The target is a DUF1643 domain-containing protein from Prochlorococcus.

Target sequence: MKISKFLLKNLNLSLEDSREAFSVCGSYRWWLTRKIGCEQRKLLFIGLNPSNANSVRDDPTLKRLIGFCRSWKYGSLIVVNLFARIGKSPSILKFCADPVGFENNSELKYRASLWANNSDWDLWLGWGANGVFKQRNLKVLELLAEYSHIRFDNFPNSLGPLAIGVTKGGHPMHPLYSSKRKLLKAFEI

Starting minibinder sequence: SERLSEEDRRLLQEALRAVEAEMEKYRELLEKYGGSEFVKLYEAYRKLEAIAQAIVKVLREFS

A model of the two together, with the target as the first chain:
Amino acid sequence: MKISKFLLKNLNLSLEDSREAFSVCGSYRWWLTRKIGCEQRKLLFIGLNPSNANSVRDDPTLKRLIGFCRSWKYGSLIVVNLFARIGKSPSILKFCADPVGFENNSELKYRASLWANNSDWDLWLGWGANGVFKQRNLKVLELLAEYSHIRFDNFPNSLGPLAIGVTKGGHPMHPLYSSKRKLLKAFEI
Amino acid sequence: SERLSEEDRRLLQEALRAVEAEMEKYRELLEKYGGSEFVKLYEAYRKLEAIAQAIVKVLREFS
């Protein structure tokens, strides 16, 4: 069986574009990465759910995260979420039968494992008060607890998971609601 | 703009089904295993997913 040059070229180009992963149906985004600079440090951010914006310019959360990464000297940004369902606002989550998505817990475990075993990684929680929907915040915090324990065992001086602030209800503050001059601090889980 | 031949489109659809079937086998294994076994299995799963996504992108763009 012979593969056409057109097919082979376009498959290779698609495979080289590895900055985001979507479900086959297109309704879920499992992760997003961005190369920021040459620094070795990596910032793992856990938000609420992915935006349906088509570019960084049209995604104010991503734009803000990239700005923080530059200011704090992270060379790479990795974004995952409590819910993998793509949507313009948190309201989409309420009428979706499966807002988490079947792969999302595995992706969170994978990234948490990398964070727990690599001193170059920091973990930033920033899903805000809406993370309480279906008790999802508690389920993810429970998932993270094992990896936080491993992180501390590997790196006793680690602060564990971080947040830029804490809401009145005790939730890790969303990056759009904080000053651009704030720093990450330990978030007790 | 260029379009896929009927043969290339059929090839991609068959390849996509095969990759998706392999990914489904991994989903149950990923629930069973932890630690380093989970990491190895999930890294293999992510490679399959990247291939599936590349196929879907080509099918959507050039059909």

All structures and binding effects described here are inferred by computation, and none has been measured.

Round 1. F38A+R46K probably impairs binding severely. In the starting design, both residues sit on the binder's second helix: F38 rests against target S106, K109 and Y110, while R46 lies against W31 and Y110 and hydrogen-bonds to the latter. The variant cannot be placed reliably on the target. Removing a large aromatic ring is a plausible cause, but this round cannot separate the two mutations. The starting design remains our template, the best design so far.

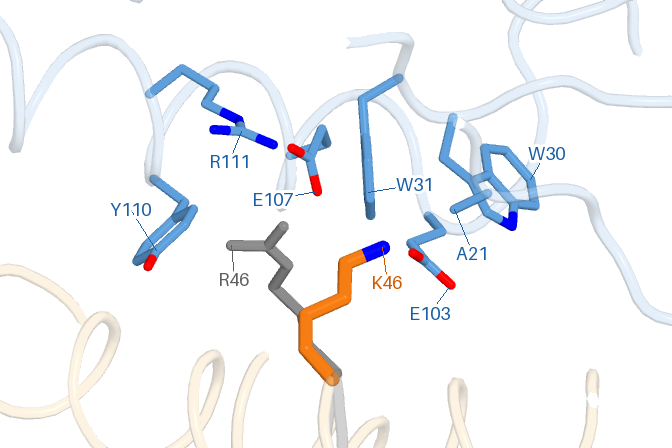
R46K, with the variant laid onto the earlier pose, showing the old side chain in gray, the new one in orange and target residues including W31, E107 and Y110 in blue. Dashes in these pictures mark polar contacts in a single prediction; a bond that most other predictions lack is treated as absent in the text.

Round 2. Under L30V+K57L, predicted affinity moves upward. On the first helix, L30 only grazes target S106 and K109, and valine grazes just S106. On the second, K57 skims target S14 and D17, whereas leucine settles against F6 and N10. The pose shifts: the binder's opening loop trades target F6 for I3, and binder D8 loses its hydrogen bond to target S4. The new leucine packing may explain the gain, though neither mutation is tested alone. Both enter the template.

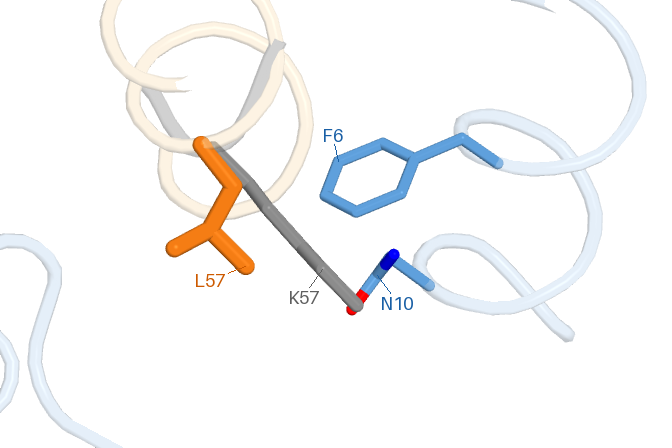
K57L beside target F6 and N10, with the old binder laid onto the new pose.

Round 3. After D8E, the binder is expected to lose affinity relative to the template. In this pose, neither aspartate nor the longer glutamate makes a lasting target contact from this first-helix position, so the contacts do not explain the loss. D8 stays.

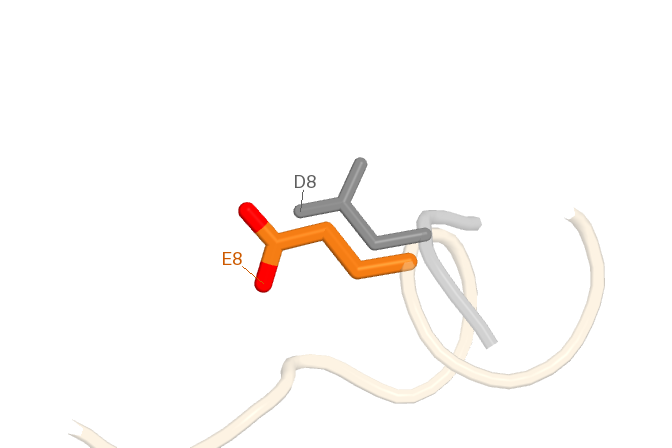
D8E, with no target residue close enough to be drawn.

Round 4. For M23K, the predicted direction of binding is sharply downward. M23, on the first helix, only brushes target V24, yet with lysine there is no dependable model of the complex. Perhaps a charge is costly beside that nonpolar valine, where methionine sits comfortably. We keep M23.

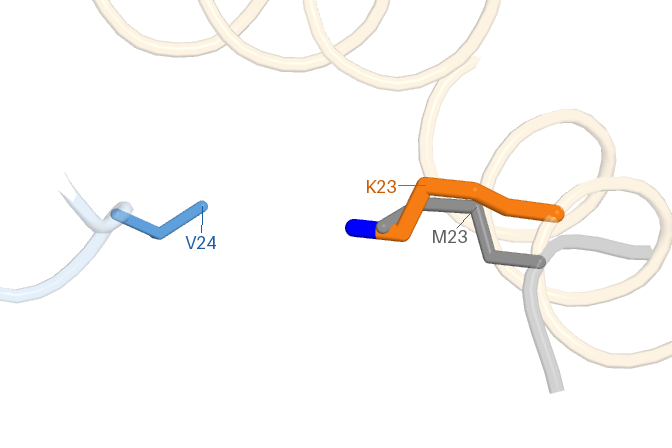
M23K and target V24.

Round 5. Q53R probably improves binding, according to the prediction. Q53, on the second helix, lies against target F22 and V24. Arginine keeps both contacts and adds a hydrogen bond to the V24 backbone, so its longer reach and hydrogen-bond donors may suit this site. The pose also shifts, with the binder releasing target I3 and regaining contacts with M1, S4 and F6. R53 joins the template.

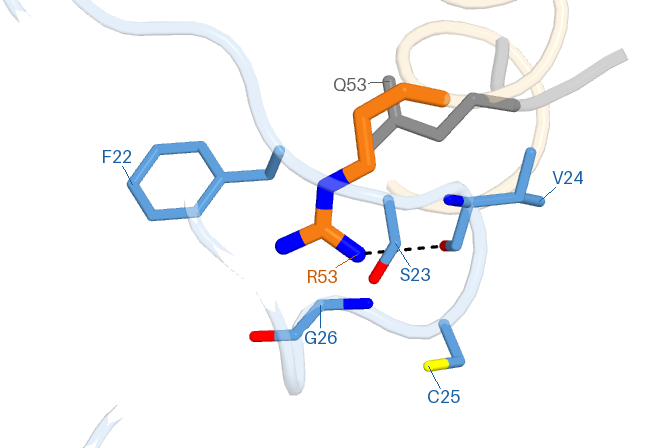
Q53R alongside the target stretch from F22 to G26.

Round 6. Under E43A, computed affinity moves steeply downward. E43, on the second helix, both leans on target Y110 and hydrogen-bonds to it. The alanine variant has no trustworthy pose. A methyl group can neither reach as far nor accept a hydrogen bond, which likely accounts for the loss. E43 is retained.

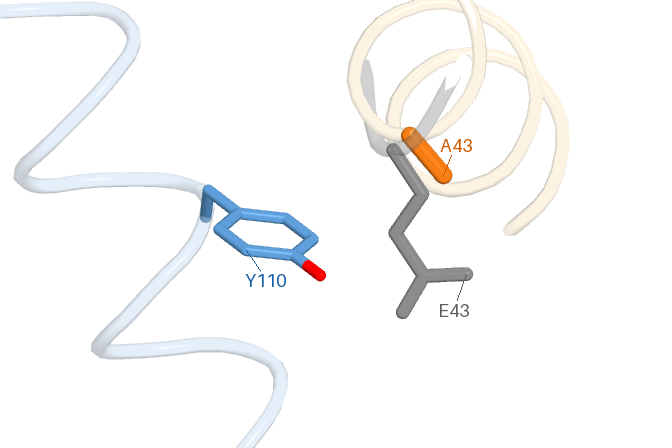
E43A and target Y110.

Round 7. After E49T, the binder is predicted to show a loss in affinity. On the second helix, E49 touches and hydrogen-bonds to target W30, although it sits near the like charge of target E103. Threonine only skims V24 and E103. Binder M23 also loses its packing against V24, and binder Y42 its contacts with E103. Threonine seems to relieve the repulsion while offering little to replace the lost hydrogen bond. The template is unchanged.

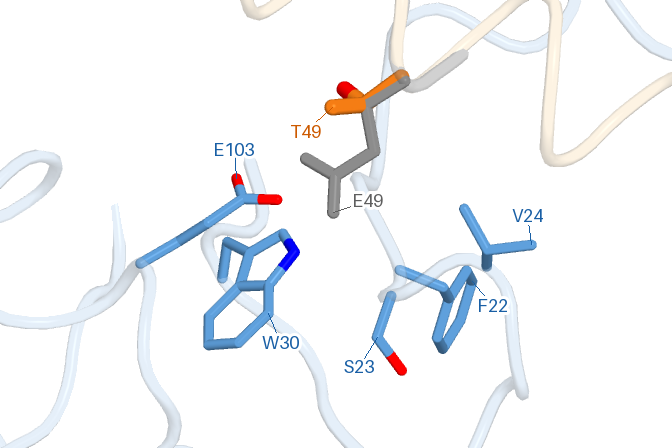
E49T among target F22, V24, W30 and E103.

Round 8. For R46L, modelled binding points strongly downward. Arginine spans target W31 and Y110 and hydrogen-bonds to Y110, whereas leucine keeps only the Y110 packing. Binder M23, V39 and E49 lose packing contacts too. Escaping the positive charge of target R111 apparently cannot compensate for losing a long side chain with a polar tip. R46 stays.

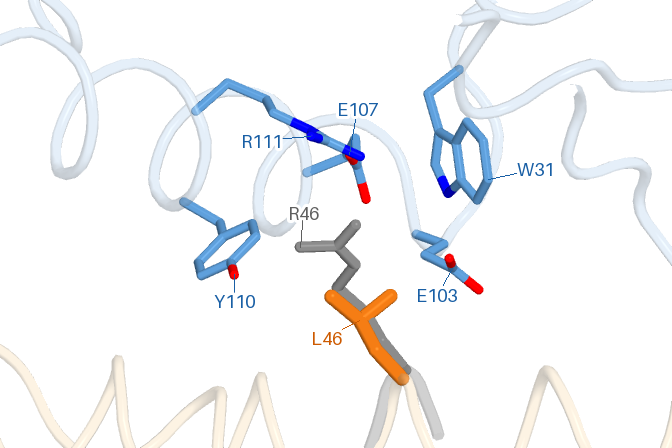
R46L near target W31, E107, Y110 and R111.

Round 9. M23V+R60E probably impairs binding, and the predicted loss is large. M23 now nestles against target V24, and R60, late in the second helix, lightly touches C25. Neither replacement holds a target contact. Valine may be too short to reach V24, but the charge reversal at position 60 could also contribute. Neither mutation is kept.

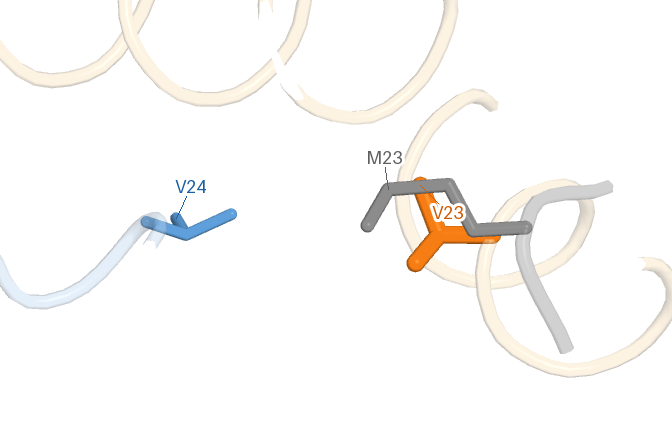
M23V and target V24.

Round 10. Under V39I+Y45R, predicted affinity moves downward. Both positions lie on the second helix. Isoleucine preserves valine's contact with target Y110, while arginine exchanges tyrosine's packing against target E103 for a salt bridge. Farther away, binder L4, D8 and L11 lose their contacts with target F6, S4 and M1. A new salt bridge thus guarantees no overall gain, though we cannot assign the loss to either mutation. The template stands.

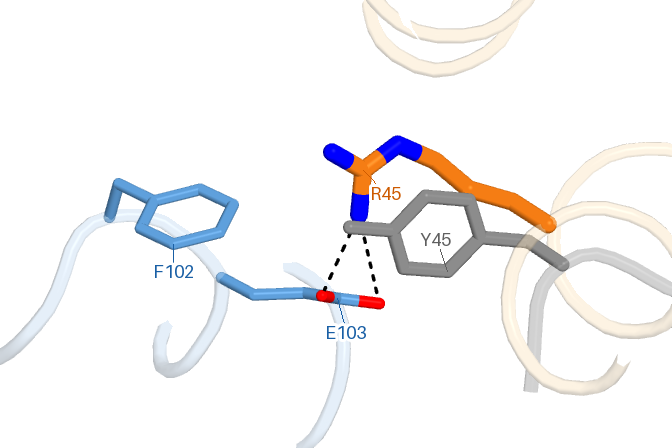
Y45R beside target F102 and E103.

Round 11. After E49N, the binder is expected to gain affinity over the template. Asparagine gives up glutamate's contacts with target W30 and hydrogen-bonds to the backbone of target F22 instead. Binder Y42 again loses its hold on target E103. Compare threonine: both replacements remove a negative charge near E103, but only asparagine finds a new hydrogen-bond partner, which plausibly makes the difference. N49 is carried forward.

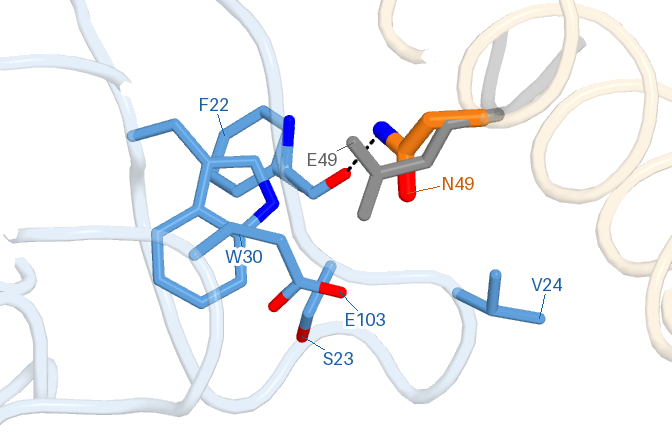
E49N among target F22, V24, W30 and E103.

Round 12. For R60K, predicted binding shows no clear movement either way. In the current template, R60 hydrogen-bonds to the backbone of target C25. Lysine keeps the charge but makes no persistent contact, suggesting that this bond contributes little. The template keeps R60.

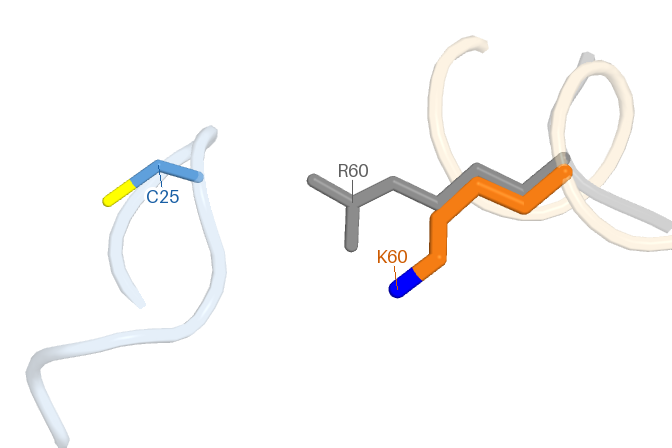
R60K and target C25.

Round 13. R46K probably makes little difference to modelled binding. R46 by now forms a salt bridge with target E107. Lysine preserves that bridge and the Y110 packing, still near R111, but loses the W31 contact and the hydrogen bond to Y110. Set against leucine, this suggests that length and positive charge matter most. It also casts suspicion on F38A in round 1, although the template has since changed. R46 remains.

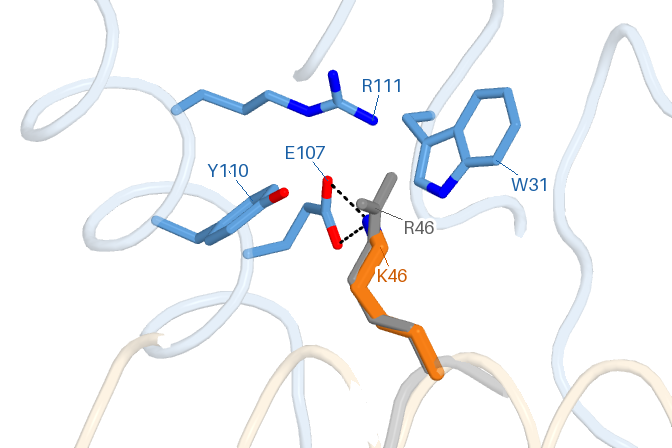
R46K near target W31, E107, Y110 and R111.

Round 14. Under E2K+V58S, computed affinity hardly moves. E2, in the opening loop, touches target F6, and V58, on the second helix, lies against target N10 and L11. Neither new residue maintains a contact, and binder L4 also leaves F6. These contacts may be dispensable, unless the two mutations offset each other. Neither is adopted.

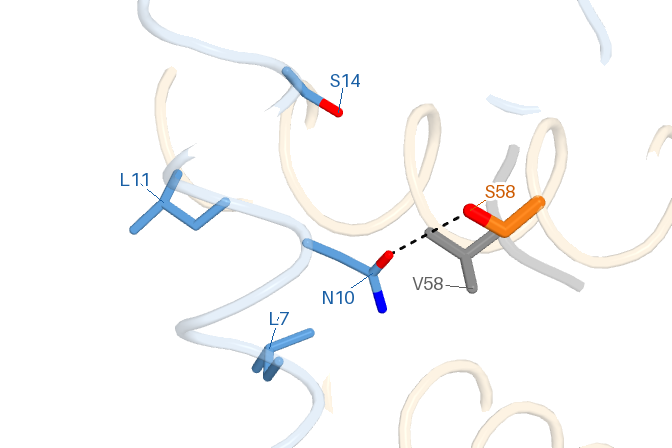
V58S with target L7, N10, L11 and S14.

Round 15. After L11H, the binder is predicted to roughly match the template in affinity. Binder L11, on the first helix, only grazes target M1 and K2, and histidine finds no stable partner. Binder L4 loses its packing with target F6, and binder R46 with target W31, at no evident cost. This position appears peripheral, and the template keeps L11.

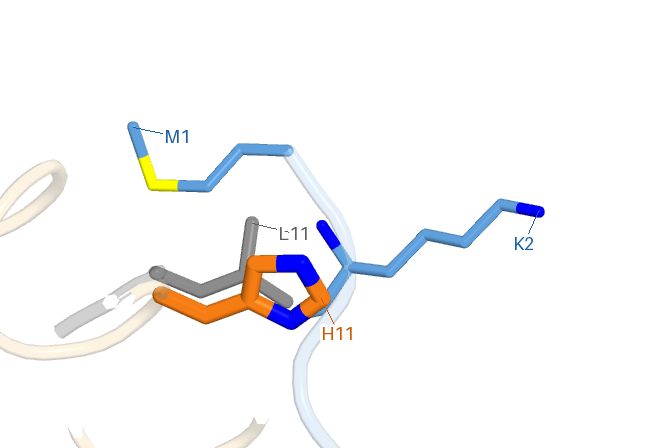
L11H beside target M1 and K2.

The best design overall carries L30V+E49N+Q53R+K57L. It is predicted to bind far better than the starting design, and its interface is modelled with confidence.

Final sequence: SERLSEEDRRLLQEALRAVEAEMEKYRELVEKYGGSEFVKLYEAYRKLNAIARAIVLVLREFS

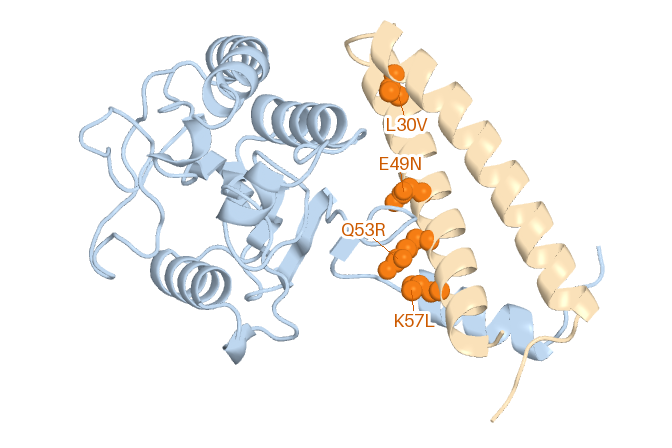
The whole final complex, with the target in pale blue, the binder in pale orange and the side chains that differ from the start as orange spheres.

What does this target want from a binder? The predictions favor a second helix anchored around target Y110, with a hydrogen-bond acceptor such as glutamate at binder position 43, arginine or lysine at 46 to pair with target E107, and probably a large aromatic at 38. Binder V39, Y42 and Y45 complete this patch, though their individual contributions are untested.

Along target F22 to V24, the predictions favor side chains that hydrogen-bond to the backbone: neutral asparagine at binder position 49 and arginine at 53. A long nonpolar residue at 23 appears to suit target V24, and leucine at 57, introduced together with V30, likely helps as well. Binder positions 2, 11 and 58 tolerate the changes tried, and 60 accepts lysine.

The predictions argue against alanine at 43, leucine at 46, threonine at 49, lysine at 23 and glutamate at 8, and against the pairs F38A+R46K, M23V+R60E and V39I+Y45R.